The starting design is a 113-residue nanobody modelled against a RidA family protein from Pseudomonadota, its binding loops lying across a largely helical surface. Every structure and binding effect described here comes from computation, not measurement.

Target: MTTSLTEISTPNAPAAIGPYSQGVQFKGLIFISGQLGLDPKAGTLVGPDVLNQTQQILLNLAAIAESAKTPLSRLLKLTIYLVDLGDFDAVNQLLQQSFKQPYPARTTIGVNALPKGARIEIDAILAKADG

Starting design: QVQLQESGGGLVQAGGSLRLSCAASGNIFSYNFMGWYRQAPGKEREFVAAIASLGLTNYADSVKGRFTISRDNAKNTVYLQMNSLKPEDTAVYYCASIFSGYWGQGTQVTVSS

Modelled complex:
Amino acid sequence: MTTSLTEISTPNAPAAIGPYSQGVQFKGLIFISGQLGLDPKAGTLVGPDVLNQTQQILLNLAAIAESAKTPLSRLLKLTIYLVDLGDFDAVNQLLQQSFKQPYPARTTIGVNALPKGARIEIDAILAKADG
Amino acid sequence: QVQLQESGGGLVQAGGSLRLSCAASGNIFSYNFMGWYRQAPGKEREFVAAIASLGLTNYADSVKGRFTISRDNAKNTVYLQMNSLKPEDTAVYYCASIFSGYWGQGTQVTVSS
Repeated sequence: MTTSLTEISTPNAPAAIGPYSQGVQFKGLIFISGQLGLDPKAGTLVGPDVLNQTQQILLNLAAIAESAKTPLSRLLKLTIYLVDLGDFDAVNQLLQQSFKQPYPARTTIGVNALPKGARIEIDAILAKADG
Repeated sequence: QVQLQESGGGLVQAGGSLRLSCAASGNIFSYNFMGWYRQAPGKEREFVAAIASLGLTNYADSVKGRFTISRDNAKNTVYLQMNSLKPEDTAVYYCASIFSGYWGQGTQVTVSS
């Protein structure tokens, strides 16, 4: 018996445009590649505002998790990359309003730049739902 | 506890319109991101539309341009306006809180040719 890595892919999130998967599953864990605030079909930022980009990221994460039948309430870990840490409180408030306790583990760091001029990127790890 | 109740389903001729409603109660944090999904007999559940608290929307390709999701935050209600209905839109439609994983019980939409 071989232990398999399962690719997770959906047209309802931005397509992978390089050597990565939207997500992968292994042994009950789901790893989702860093998401930008891209429209799933156009592949362009939904706008310059960090909160709108964050909302689109959360929708993209949810779409990828849903293709694996897993809700975002199963989040274990988020890593948040911000071009401007001055956006921390606004982003934090949106995430707090979006999640039920217990909150996922989290890292938030500042970075010099993100692809496509994005202001925020988020990657995620989830526990696969049993159904 | 979060409870989601769909309404507005029914039988309609192809080309017709229906408006679905999803009334939500309970913990308000669960209503920031809401979605509609559908499941036809013998098929897997599929995404239809989603809306965030600030009004950002996403649509499945099969419904884009025909369906419009909207919300009334004061009433904790999400709507799906379905225009130009086709027989392939026949399904049970479910409202869901995207982040918390709560689902309504579904409302049947049947589109006759």

Residues are numbered sequentially along each chain, not by an antibody scheme. In CDR1, F33 covers target L58 and L59, while F29 and N32 meet target Q97. CDR2 gathers around target Q55 and Q56. In CDR3, I98 rests on target A62, and F99 lies against target L58, L72, S98 and F99, hydrogen bonding backbone to backbone with target S73. Framework residues R45 and D61 form salt bridges with target E66 and K41, respectively.

The first variant, L54Y+S100I, lowers predicted binding. In CDR2, L54 touches target Q55 and bonds to it through the backbone; the tyrosine instead lies against target L94 and Q97 in a shifted pose. Position 100 in CDR3 only grazes the target either way. The lost Q55 contacts may matter, but neither mutation is isolated.

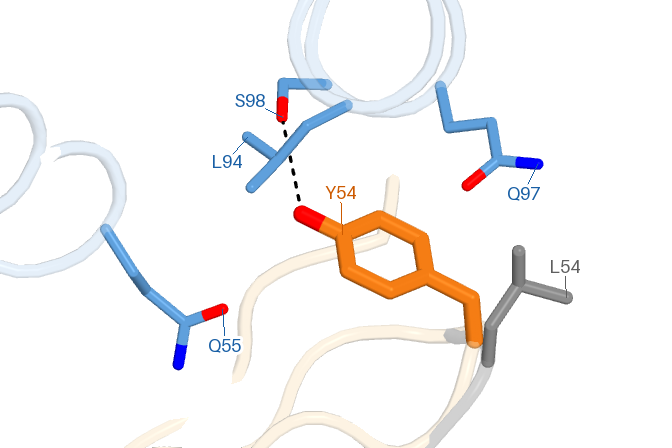
L54Y with target Q55, L94 and Q97, the old binder overlaid on the new pose, showing the old side chain in gray, the new in orange and target residues in blue. Only one of the repeated predictions is pictured each time, with dashes for its possible hydrogen bonds; the discussion ignores those that don't recur across predictions.

With L54M+I98R, the binder is expected to bind far less readily than the starting design. No reliable pose emerges. Arginine brings a long, charged side chain to where I98 meets the small, nonpolar target A62, a plausible mismatch, though the methionine may contribute.

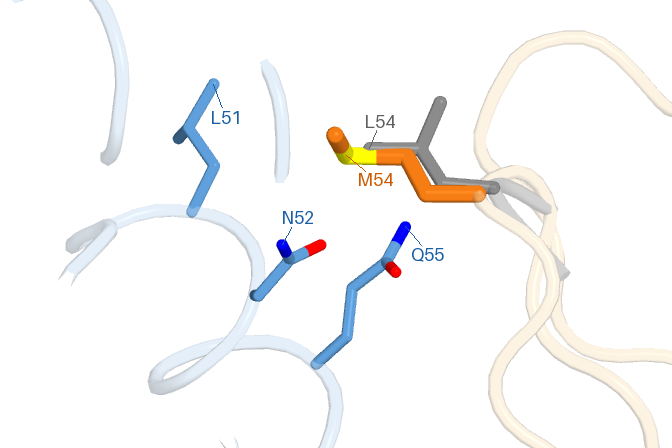
L54M with target L51, N52 and Q55.

Carrying F33N+L54G, the binder forms a weaker modelled interaction than the starting design. Asparagine bonds to target Q55 but gives up the ring's cover of L58 and L59, while glycine merely brushes target Q97 as the pose moves. One polar contact probably cannot repay the packing lost at both positions.

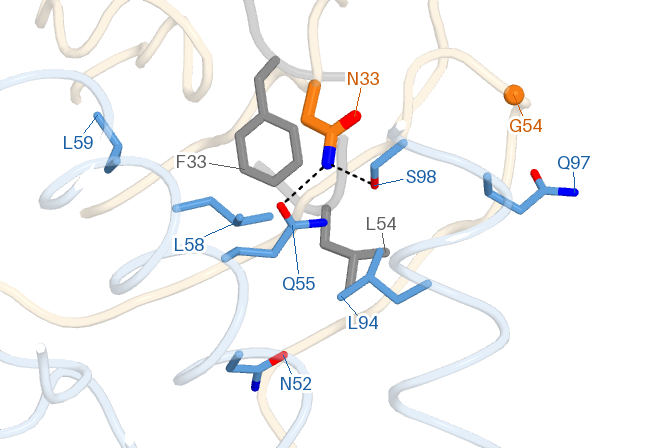
F33N+L54G with target Q55, L58, L59 and Q97.

Predicted affinity following F99S is roughly maintained, and the starting design remains the best design so far. Serine loses the ring's packing but keeps the backbone bond to target S73, and binder S53 gains a hydrogen bond to target Q55. The ring therefore appears dispensable in this setting.

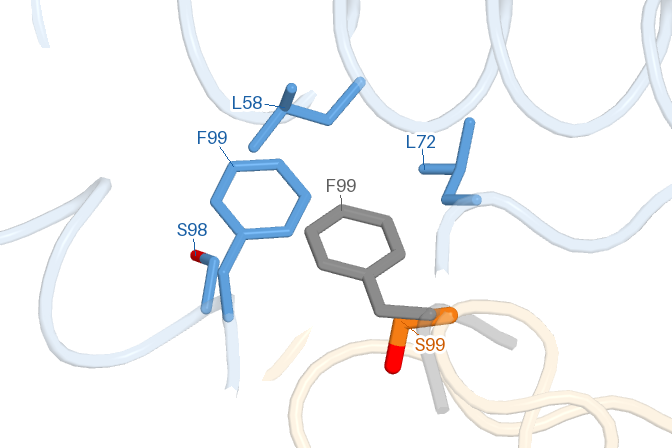
Binder F99S with target L58, L72, S98 and F99.

Against the best design so far, L56F+F99H is predicted to leave a much poorer binder. It enlarges the CDR2 side chain resting on target Q55 and Q56 and makes the ring beside target L58 and L72 more polar. The complex cannot be placed with confidence, so no new contacts explain the loss.

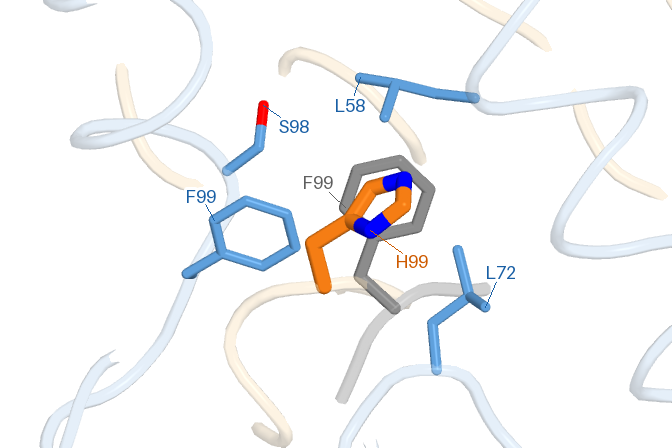
Binder F99H with target L58, L72, S98 and F99.

The pair S53P+L56Y sharply lowers computed binding. Proline, which restricts the backbone and lacks an amide hydrogen, touches target Q55 without the backbone bond that serine makes. Tyrosine reaches target V46 and bonds to target N52, while binder F29 and N32 lose hold of target Q97. Changes in CDR2 thus seem to carry a cost in CDR1.

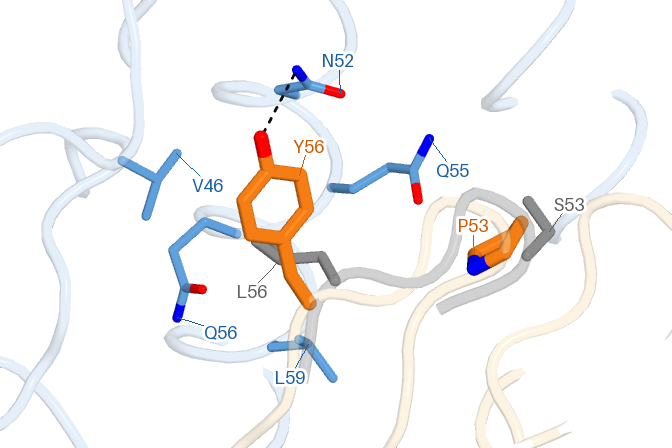
S53P+L56Y with target V46, N52, Q55 and Q56.

Given F29I+A50P, the binder is predicted to bind less readily. Isoleucine preserves the contact with target Q97, and proline packs against target L59, which alanine hardly reaches. However, binder N58 loses its bond to target Q56, and framework packing on target N12 and K41 disappears, perhaps outweighing the gains.

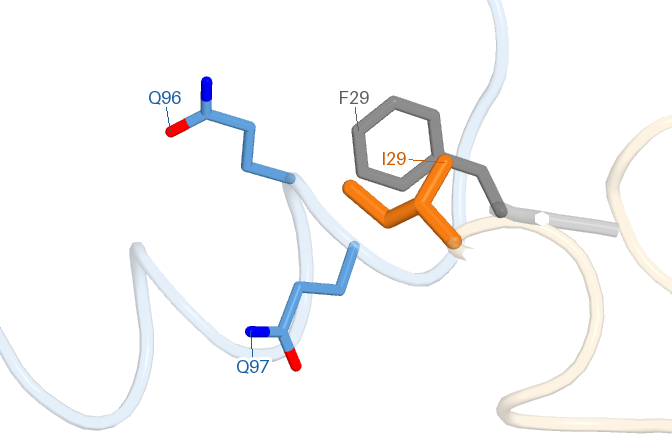
F29I with target Q96 and Q97.

With L56Y+I98P, the modelled interaction is far weaker than that of the best design so far. Tyrosine now settles against target L51 and Q55, and proline only skims target A62, where isoleucine packs. The displaced binder loses the F29 and N32 contacts with target Q97 and brings its D61 near the similarly charged target D39. Both tyrosine 56 variants fare badly, but each also introduces a proline.

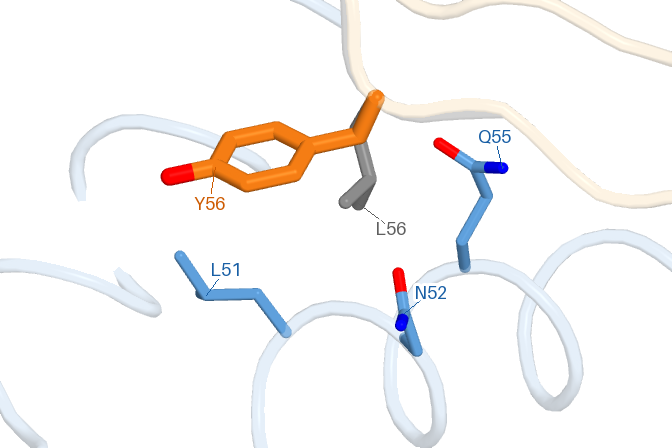
L56Y with target L51, N52 and Q55, the old binder overlaid on the new pose.

Next, L54G+L56F lowers predicted binding. Glycine retains the backbone bond to target Q55 without leucine's packing, and phenylalanine spreads over target V46, N52 and Q55. The pose shifts, and the same CDR1 contacts with target Q97 are lost, suggesting that a ring at binder position 56 is hard to reconcile with them.

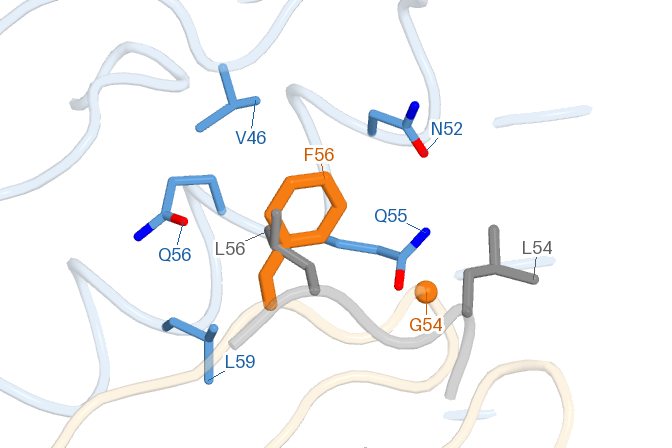
L54G+L56F with target V46, N52, Q55 and Q56.

Computed affinity decreases following F99Y. Tyrosine keeps much of the packing and bonds to the backbone of target L58, but the backbone pairing with target S73 is lost, as are binder N58's contacts with target P40 and Q56. Since serine keeps that pairing and is tolerated, accommodating the added hydroxyl on a large ring may cost more than it returns.

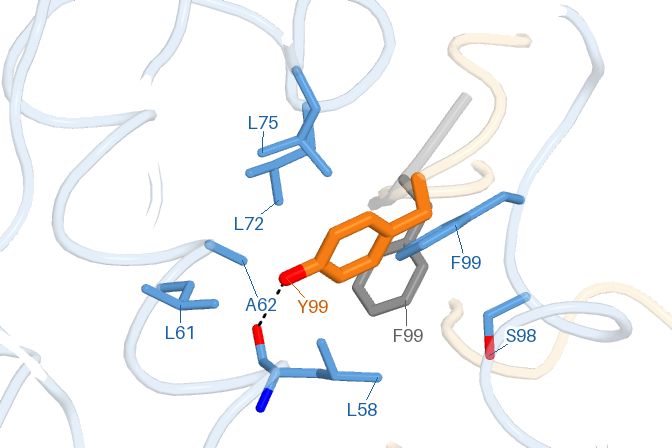
Binder F99Y with target L58, L72, L75 and F99.

Against the best design so far, still the starting sequence, N32T+N58Y is predicted to give a much poorer binder. Both asparagines make hydrogen bonds, N32 to the backbone of target Q97 and N58 to target Q56. Replacing them together may remove two anchors, although the resulting pose is too uncertain to show this.

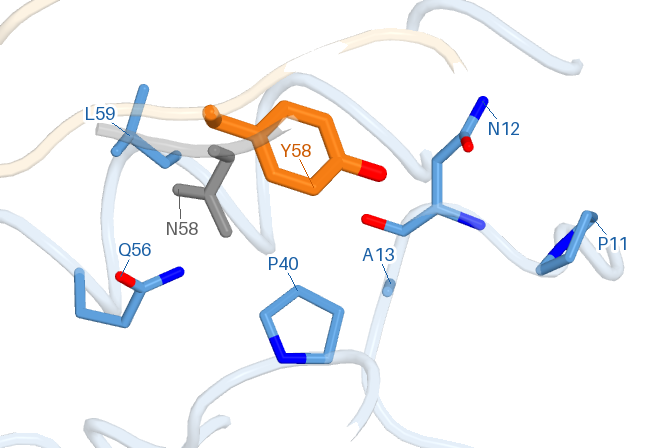
N58Y with target P40, Q56 and L59.

The single mutation A52N raises predicted binding and is carried forward. Alanine simply touches target Q55, whereas asparagine also hydrogen bonds to it, as suits two amide side chains. The binder resettles: L54 moves from target Q55 to Q97, E46 forms a salt bridge with target K41, and the R45 backbone bonds to target N12. The gain belongs to this mutation, but may arise from the new pose as much as from the new bond.

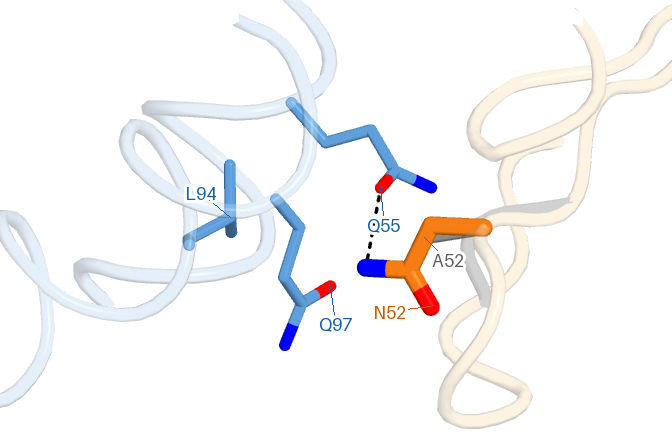
A52N with target Q55, L94 and Q97, the old binder overlaid on the new pose.

With N58D+S100P added, the binder is expected to bind far less readily than the A52N design. In that design N58 bonds to target Q55 and touches L59, while S100 makes little contact. Aspartate replaces a hydrogen bond donor with a charge, and proline constrains CDR3. Either could be responsible, and no dependable pose distinguishes them.

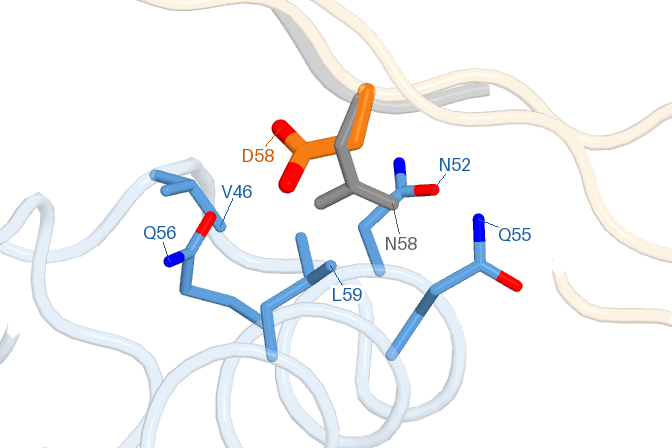
N58D with target N52, Q55 and L59, the variant overlaid on the earlier design's pose.

Carrying S53I+L54S, the binder forms a stronger predicted interaction than the best design so far, and both mutations join A52N. The neighbours exchange roles at target Q97: position 53 goes from hydrogen bonding to packing, and position 54 does the reverse. Glutamine offers both a nonpolar stem and a polar tip, and the new arrangement may fit them better.

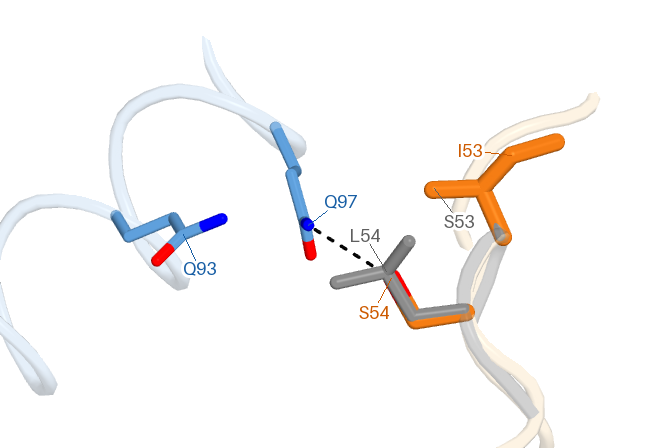
S53I+L54S with target Q93 and Q97.

Modelled affinity increases further following F29D+N32K, and this pair is also kept. Aspartate gives up the ring's contact with target F99 but stays against target K100, whose charge it complements. Lysine trades asparagine's bond to the target Q97 backbone for bonds to the backbones of target Q96 and F99, lying along Q97 and S98. Its amine plausibly suits the exposed carbonyls at this helix end. Binder S30 also gains a bond to target K100, and the two mutations' contributions cannot be separated.

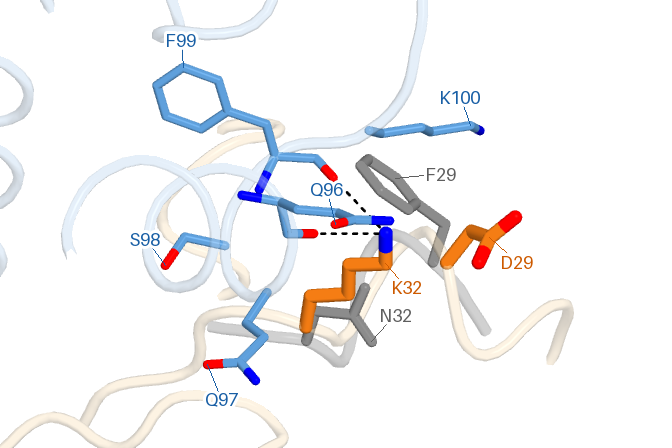
F29D+N32K with target Q96, Q97, S98, F99 and K100.

Against this best design so far, F99L is predicted to leave a poorer binder. Leucine keeps the backbone bonds to target L72 and S73, but exchanges packing on target S73 and K100 for S98. Binder S30, F33 and L56 also lose their respective contacts with target K100, S98 and L94. Backbone pairing alone seems insufficient here, and the earlier tolerance of serine belongs to a different sequence and pose.

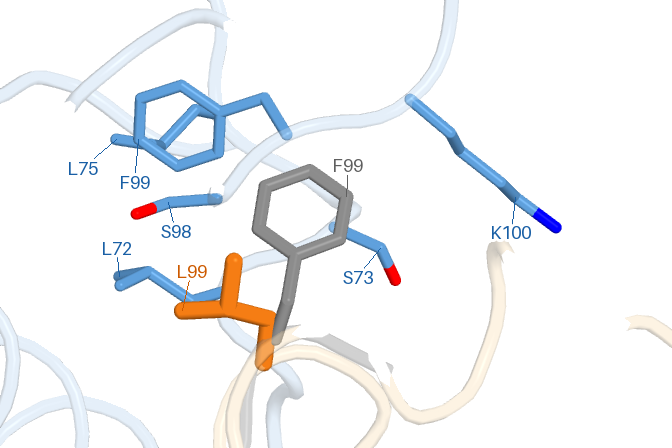
Binder F99L with target L72, S73, S98, F99 and K100.

Introducing S30L+N52T into the same design lowers computed binding. Leucine touches target K100 but cannot make serine's side-chain hydrogen bond, and the shorter threonine bonds to target Q97 instead of Q55. Binder T57 and N58 each lose a bond to target N52, which suggests a wider loosening of CDR2.

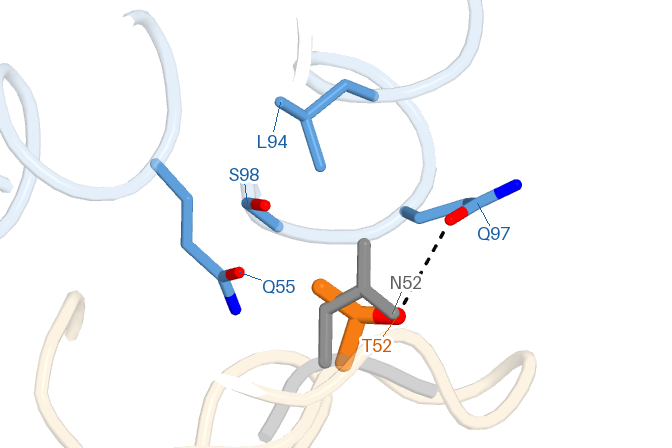
Binder N52T with target Q55, L94 and Q97.

The best design overall carries F29D+N32K+A52N+S53I+L54S. It is predicted to bind far better than the starting design, with a confidently modelled interface.

Final design: QVQLQESGGGLVQAGGSLRLSCAASGNIDSYKFMGWYRQAPGKEREFVAAINISGLTNYADSVKGRFTISRDNAKNTVYLQMNSLKPEDTAVYYCASIFSGYWGQGTQVTVSS

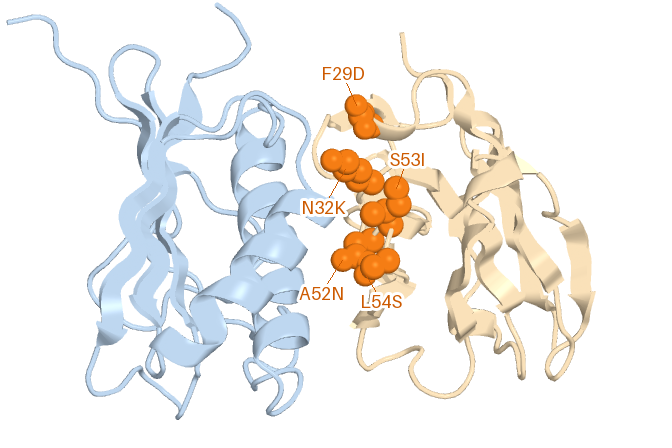
The whole final complex, with the target in pale blue, the binder in pale orange and side chains that differ from the start as orange spheres.

Against this target, the predictions favor a nonpolar centre surrounded by well-placed hydrogen bonds. Binder F33, F47, A50 and I98 cover target L59, with F33 also reaching L58. Asparagines at binder positions 52 and 58 engage target Q55, while a nonpolar residue at 53 and a small hydroxyl residue at 54 share target Q97. In CDR1, aspartate 29, serine 30 and lysine 32 together suit the target stretch from Q96 to K100. In the final pose, binder position 99 does better with phenylalanine than leucine, its backbone paired with target L72 and S73.

The predictions disfavor tyrosine at binder position 99 in the starting pose. They also argue against aromatic rings at 56, prolines in CDR2 or CDR3, and replacing F33, N58 or I98, although these warnings all rest on paired mutations and are less certain for any one position.